The surface covered by the starting binder was one face of a long helix in a Paenibacillus lipoprotein, an SmpA/OmlA domain-containing protein. A stripe of hydrophobic side chains, mostly leucines, ran along this face, with charged residues at its edges.

Target sequence: MSLLTLSACGSSGPTQADFDSLQERVAGLEQQLAAKEQELEELKSTVVAINQAGGSVDASAPSDNGPADKGDDVRITFDQYQQIVIGMTYDEVKNIVGGDGSALSETADMIVYSYYGAGDTGANAILSFNKGKLLSKAQAGLE

The starting design, a 63-residue minibinder with two helices: SSSSSKAALKADIKTIKKNLEDVEKDLIKFVKKASGKLKKEGKKLIKYTDKLIAKAQKLIAAV

The two are predicted to dock like this:
């Protein structure tokens, strides 16, 4: 008995459900693309804003957040940077990147850290924490 | 000046673009089999998907 040739006479054409499924996939991808476009715009703005919002770094700014040591042995990759999510604790970020950042700026509630990056000379990431929770992230040149 | 951090964002957008191209491929198959109103709506969705692919390519270039 060879293979049964049930002609799948489902040749009546595709259904509305098939169209709705395809439309849903397009809509989901549109949302993903819009989020990436927004991420690109935030990246551009965040680099400028961190440069200005970090202000002149006051080395004397008081902070009780326990200053981090210089993390000179740590080179953050873009893959690690992508794993970092707003709202993460410093320890969670430290587990991802494998070390401490260098504190650039401290206020009563915020610390801004710089990490040297893997990549071109000057590759870096800037992470700001508010009360121990990641408030913003930005990067330039990471690989 | 190119940076590896932009490369990862670019890679994410390239993945979305590839997925849009895959959906468009399925849409083209759908439209080839469809008739009437579903064919017309399918063609409109293809054009919209094409716009999204073009936008993705533009964003890739802007990164």
């Amino acid at each position: 008995m060879s293979l049964l040739t049930l002609s799948a006479c489902g040749s009546s054409g595709p259904t509305q459900a098939d169209f709705d499924s395809l439309q849903e996939r397009v809509a989901g991808l549109e949302q993903q693309l819009a989020a990436k476009e927004q991420e690109l715009e935030e990246l551009k703005s965040t680099v400028v804003a961190i440069n200005q919002a970090g202000g002149s770094v006051d080395a004397s700014a008081p902070s009780d957040n326990g200053p981090a040591d210089k993390g000179d042995d740590v080179r953050i990759t873009f893959d690690q940077y992508q794993q970092i999510v707003i709202g993460m604790t410093y320890d969670e970020v430290k587990n991802i990147v494998g070390g401490d950042g260098s504190a650039l700026s401290e206020t009563a509630d915020m610390i801004v850290y710089s990490y040297y990056g893997a990549g071109d000379t000057g590759a870096n990431a800037i992470l700001s924490f508010n009360k121990g929770k990641l408030l913003s992230k930005a990067q330039a040149g990471l690989e | 000046s190119s940076s590896s951090s932009k490369a990862a964002l670019k890679a994410d957008i390239k993945t979305i673009k590839k997925n849009l191209e895959d959906v468009e491929k399925d849409l083209i198959k759908f439209v080839k089999k469809a008739s009437g109103k579903l064919k017309k709506e399918g063609k409109k969705l293809i054009k919209y998907t094409d716009k999204l692919i073009a936008k993705a390519q533009k964003l890739i270039a802007a990164v």

All structures and outcomes described here were computed, so each verdict reflects a predicted interface score and no measured affinity. Each candidate was made from the best design so far, called the parent, and compared with it. Substitutions always refer to the binder.

The first candidate carried Ser4Leu and Lys6Val, near the start of helix 1, where neither old residue held a steady contact. The pair was predicted to be tolerated, and the starting design remained the parent. The binder shifted, but both new side chains only grazed target Leu43, probably burying too little surface to matter.

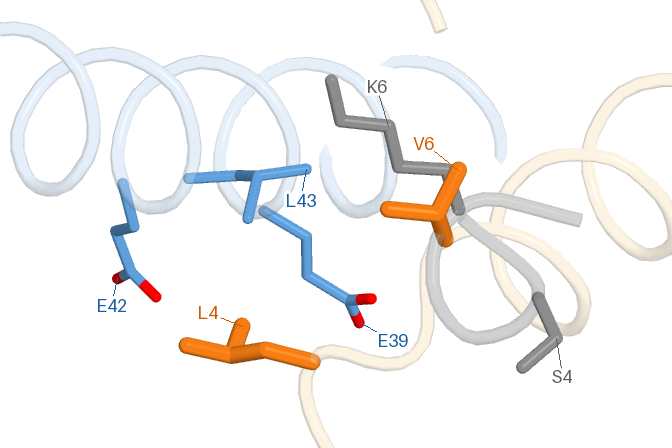
Ser4Leu and Lys6Val near target Glu39, Glu42 and Leu43, with the old binder overlaid on the new pose, old side chains gray, new ones orange and target residues blue. These views use one predicted model apiece and draw its polar contacts as dashes; only those that persist from model to model count as bonds in the text.

Ile16Met and Leu45Tyr altered two residues facing the target helix. Ile16 had touched target Gln32 and Leu33, and Leu45 had touched target Phe19, Gln23 and Val26. This candidate was inferior by the score and was dropped. Both positions kept their partners, and Met16 also reached target Lys36, but the pose moved. Flexible methionine or bulky tyrosine may have fitted less well, despite the added contact.

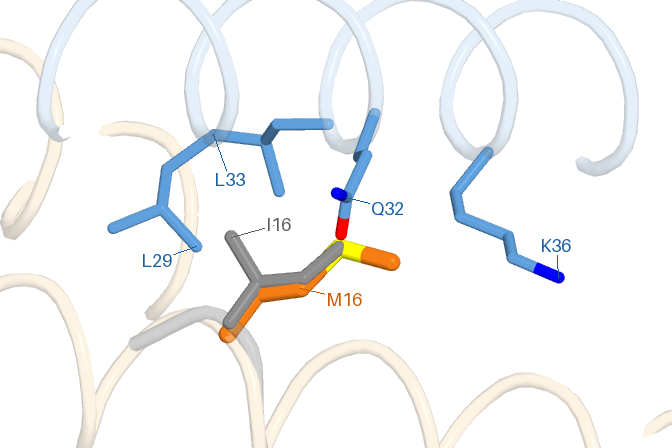
Ile16Met among target Leu29, Gln32, Leu33 and Lys36.

Lys6Arg and Glu24Lys changed two helix 1 residues that lacked steady partners. The combination was predicted to be advantageous and became the parent. Arg6 lay against target Leu43, while Lys24 hydrogen-bonded to target Asn124 and touched Ala140. In the shifted pose, binder Lys17 and Glu21 also met the target strand running through Ser136 to Ala138. Engaging the strands as well as the helix probably explained the gain, though neither substitution was tested alone.

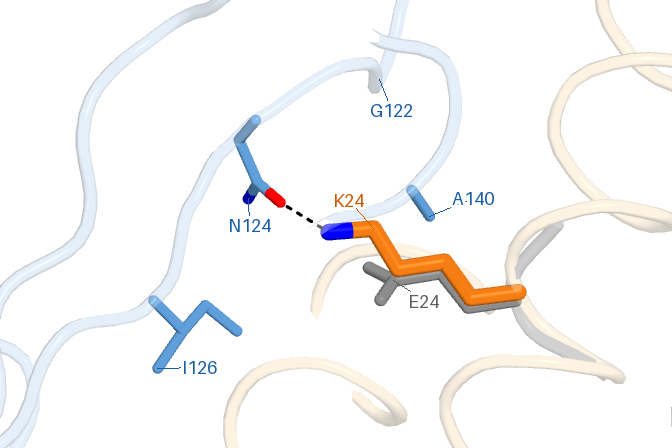
Glu24Lys with target Gly122, Asn124, Ile126 and Ala140.

Next came Phe30Asn and Leu38Thr. Phe30 had nestled among target Pro14, Asp18, Phe19 and Leu22, and Leu38 had rested on target Thr15 and Gln16. The changes were predicted to be damaging, so the parent stood. Asn30 retained only target Leu22, and Thr38 hydrogen-bonded to target Gln16. An exposed hydrogen bond competes with water, and this one probably could not repay the lost hydrophobic packing.

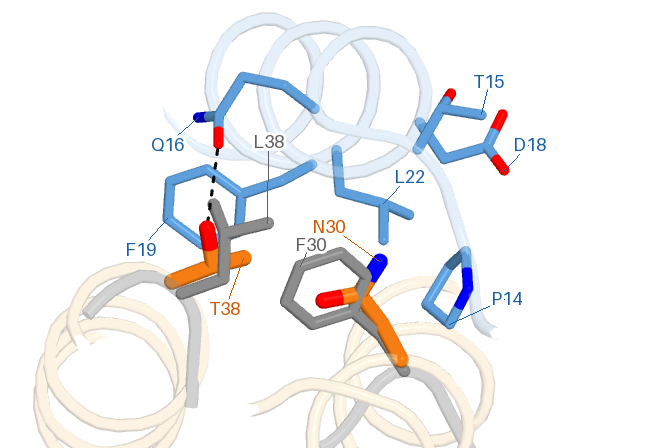
Phe30Asn and Leu38Thr beside target Pro14, Gln16, Phe19 and Leu22.

In helix 2, Leu52Lys replaced a residue touching target Glu30, and Leu59Asn one touching target Leu33 and Glu37. By the score the candidate was inferior, and it was set aside. Lys52 stayed against target Glu30 without forming a salt bridge. Asn59 hydrogen-bonded to target Glu37 and exchanged Leu33 for Leu40. The binder moved and its Lys17 and Glu21 left the strands, suggesting that one or both leucines had helped hold the pose.

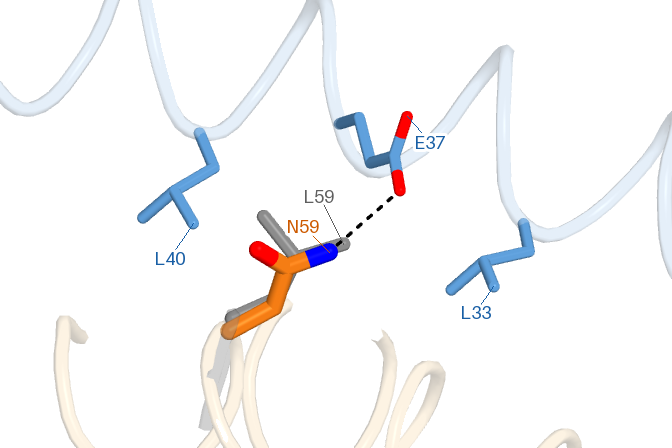
Leu59Asn near target Leu33, Glu37 and Leu40.

Gln57Met was tried alone. This helix 2 glutamine had hydrogen-bonded to the backbone of target Ile126 and touched Ser128 and Ser136. The candidate was superior by the score and took over as parent. Met57 spread across target Ile126, Ser128, Ser136, Lys137 and Ala138. A pliable nonpolar chain apparently suited these strands well enough to outweigh losing both that hydrogen bond and one from binder Lys17 to target Ser136.

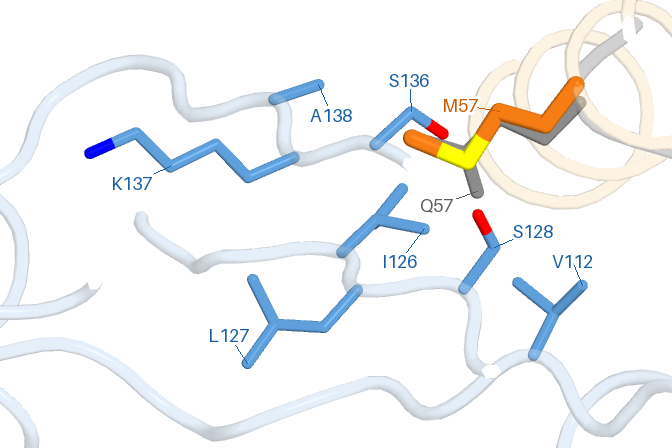
Gln57Met with target Ile126, Ser128, Ser136, Lys137 and Ala138.

Val23Thr was paired with Tyr48Lys. Val23 had sat against target Arg25 and Val26, while Tyr48 had covered target Val26 and hydrogen-bonded to Glu30. Predicted to be damaging, the pair was discarded. Thr23 hydrogen-bonded to target Arg25 but left Val26, and Lys48 formed a salt bridge with target Glu30 while still touching Val26. Poorer nonpolar cover for that valine was a plausible cost.

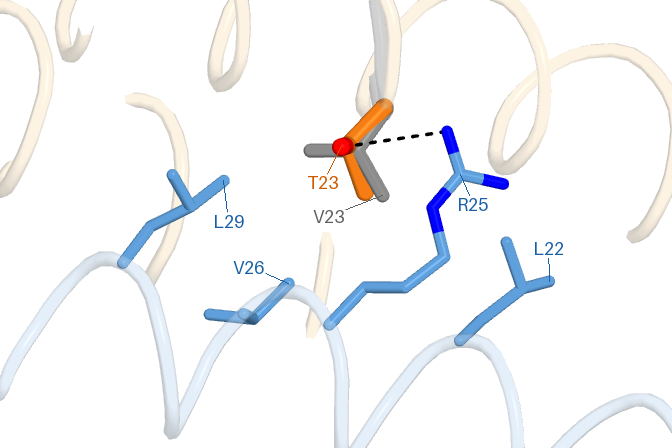
Val23Thr amid target Leu22, Arg25, Val26 and Leu29.

Another candidate combined Ile53Val, at a contact with target Ile126, and Leu59His, at a contact with target Leu33 and Glu37. It was about level by the score, leaving the parent in place. Val53 kept its partner, and His59 kept both of its own while adding target Leu40, although binder Lys55 lost its salt bridge to target Glu37. Unlike asparagine earlier, histidine still reached target Leu33, which may explain the tolerance.

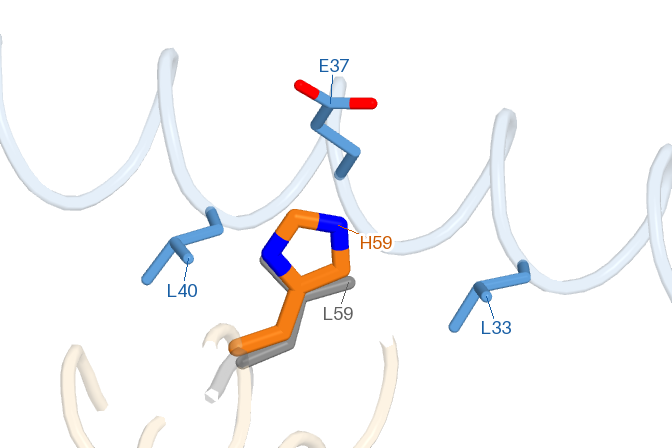
Leu59His beside target Leu33, Glu37 and Leu40.

Lys24Glu and Thr49Lys followed. Lys24 had engaged target Asn124 and Ala140, whereas Thr49 had only brushed target Val26. The result was far inferior by the score and was rejected. Neither new residue found a steady partner, and the shifted binder lost contacts with target Ala138, Gly122 and Val26. This supported a role for Lys24 in holding the strands, although a new charge at position 49, close to the hydrophobic stripe, could also have contributed.

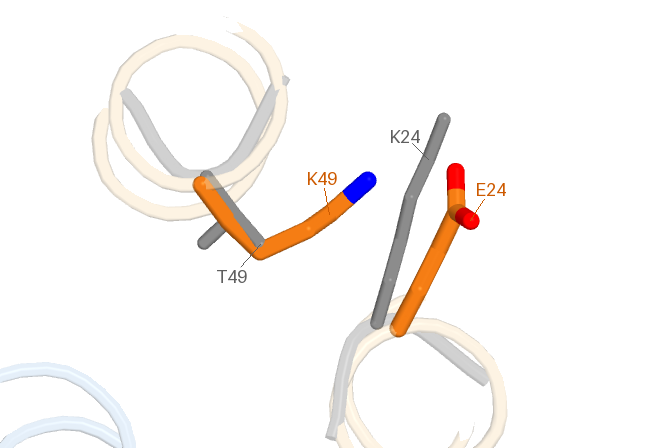
Lys24Glu and Thr49Lys, with no target residue near enough to be drawn.

Lys32His replaced the salt-bridge partner of target Asp120, and Asp50Phe replaced a residue that hydrogen-bonded to target Asn124 and touched Ile126. Together they were predicted to be damaging and went no further. Neither ring made a lasting contact, and packing with target Pro14, Gly122 and Ala138 was lost elsewhere. Shorter, mostly neutral histidine is a poor stand-in for lysine, and phenylalanine cannot supply aspartate's hydrogen bond, so either loss could have been responsible.

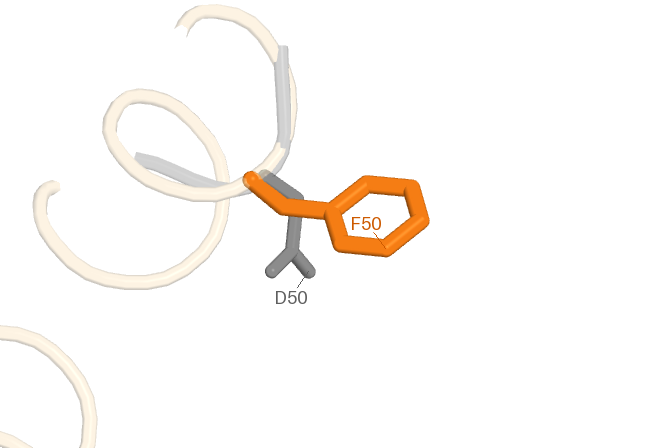
Asp50Phe, with no target residue within drawing distance.

Tyr48Lys was then combined with Met57Gln, changing the tyrosine over target Val26 and Glu30 and the methionine on the strands. The candidate was inferior by the score, and the parent was retained. Lys48 paired with target Glu30 but lost Val26, while Gln57 recovered its backbone hydrogen bond and covered less of the strands. Glutamine had already fared worse than methionine here, so the effect of Lys48 remained uncertain.

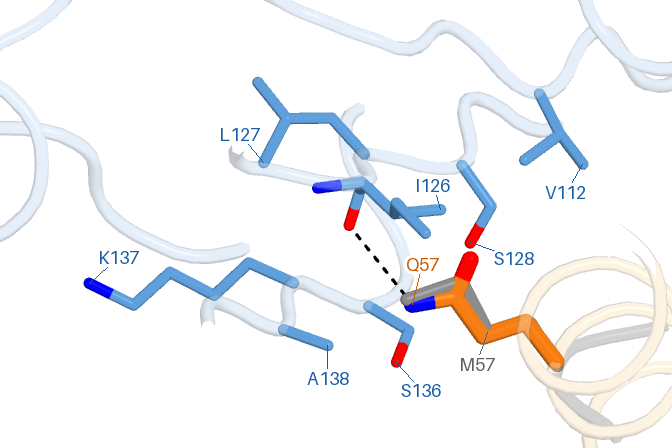
Met57Gln near target Val112, Ile126, Ser128 and Ser136.

The same Met57Gln substitution on the strands was also tried with Ile13Leu, where isoleucine had touched target Lys36. This pair was predicted to be damaging and was not kept. Leu13 preserved that contact, and Gln57 again bonded to the backbone of target Ile126. Losing the methionine was the simplest explanation for both this result and the previous one.

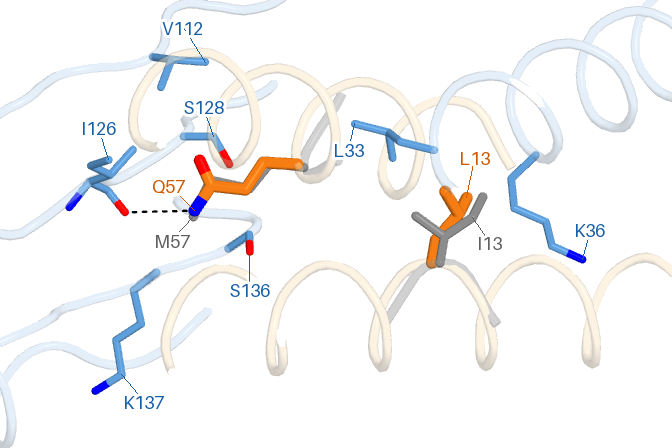
Met57Gln and Ile13Leu with target Leu33, Lys36, Ile126, Ser128 and Ser136.

Ile28Val and Lys58Ile altered one site in each helix. Ile28 had touched target Gly122 and Ala140, and Lys58 had hydrogen-bonded to target Ser105 and leaned on Met110. Superior by the score, this candidate became the parent. Val28 met target Ala123, and Ile58 settled against target Thr107, Met110 and Val112. Binder Lys32 switched its salt bridge to target Glu143, while binder Lys43 reached target Asp120. Isoleucine seemed a good match for its largely nonpolar patch, but its share could not be separated from that of Val28.

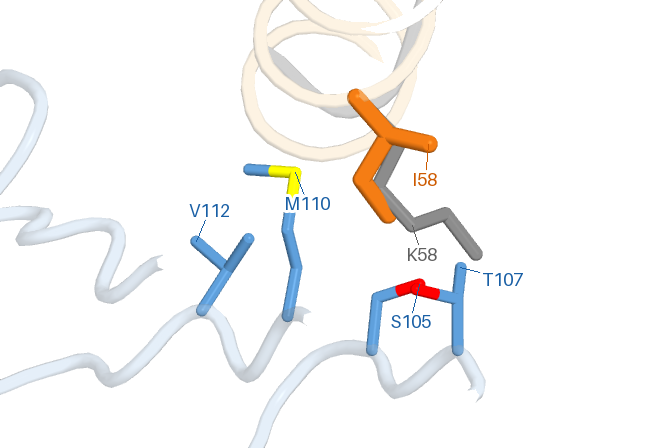
Lys58Ile among target Ser105, Thr107, Met110 and Val112.

Asp22Ala and Glu41Asn removed two negative charges. Asp22 had scarcely reached target Arg25, and Glu41 had rested on target Phe19. The substitutions were predicted to be tolerated but were not adopted. Ala22 and Asn41 made much the same contacts, suggesting that neither charge was essential.

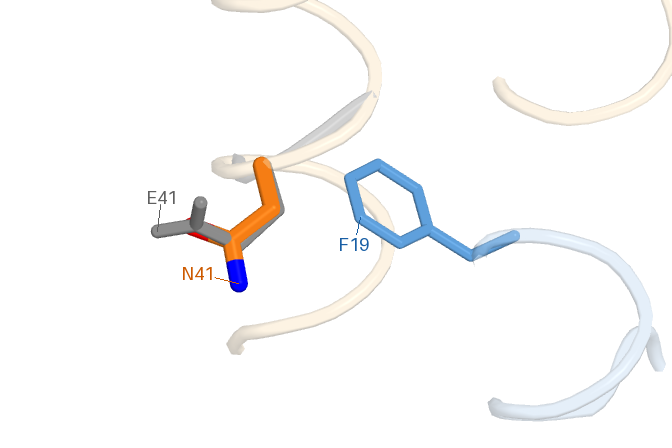
Glu41Asn next to target Phe19.

Ala56Thr and Ala61Gln enlarged two helix 2 alanines, which had touched target Leu33 and Met110 respectively. The score was essentially unchanged, and the parent stayed. Both contacts survived and Gln61 added target Leu135, but binder Arg6 and Ala34 parted from target Leu43 and Pro14. The gains and losses may have cancelled.

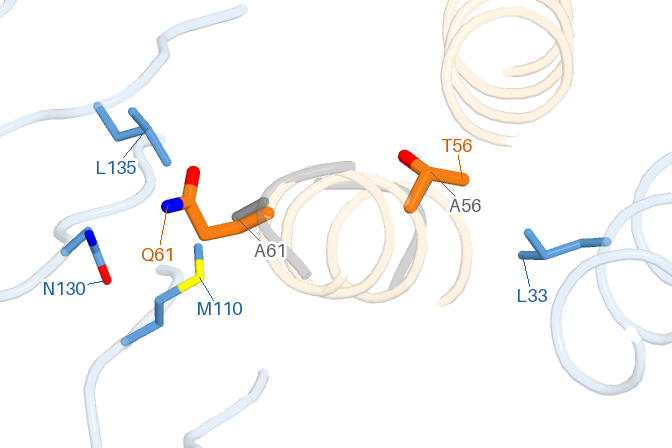
Ala61Gln and Ala56Thr with target Leu33, Met110, Asn130 and Leu135.

Glu41Asn was also tested alone at its contact with target Phe19. It was predicted to be tolerated and did not displace the parent. Asn41 still touched the ring, so the contact apparently needed no charge. Elsewhere, binder Lys39 met target Asp120 and binder Arg6 left target Leu43.

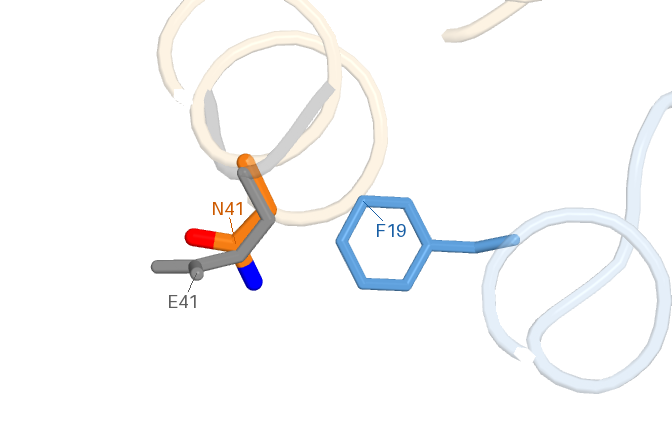
The single substitution Glu41Asn beside target Phe19.

The best design overall was the candidate that added Ile28Val and Lys58Ile to Lys6Arg, Glu24Lys and Gln57Met. It was far superior to the start by the score, and its interface was predicted with confidence.

Final sequence: SSSSSRAALKADIKTIKKNLEDVKKDLVKFVKKASGKLKKEGKKLIKYTDKLIAKAMILIAAV

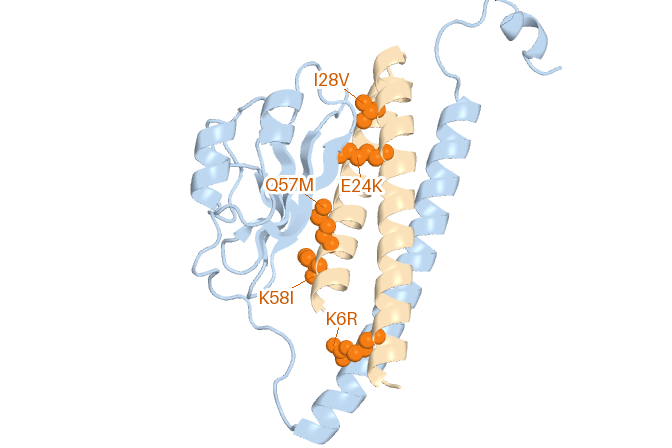
The whole final complex, with the target pale blue, the binder pale orange and side chains that differ from the start as orange spheres.

The predictions favored a binder that held the target's helix and strands together. Along the helix, they favored keeping the aromatic and aliphatic side chains of binder Val23, Phe30, Leu38, Leu45, Tyr48, Leu52 and Leu59, although these were changed only in pairs and histidine was tolerated at position 59. On the strands, the clearest preference was for methionine over glutamine at binder position 57. Paired changes also supported nonpolar Ile58 with Val28, hydrogen bonds from binder Lys24 and Asp50 to target Asn124, and a positive Lys32 near the target's acidic loop residues. Binder positions 22, 41, 53, 56 and 61 allowed some variation. The predictions argued most strongly against combining an acid at position 24 with lysine at 49, and repeatedly against trading nonpolar packing for a new hydrogen bond or salt bridge.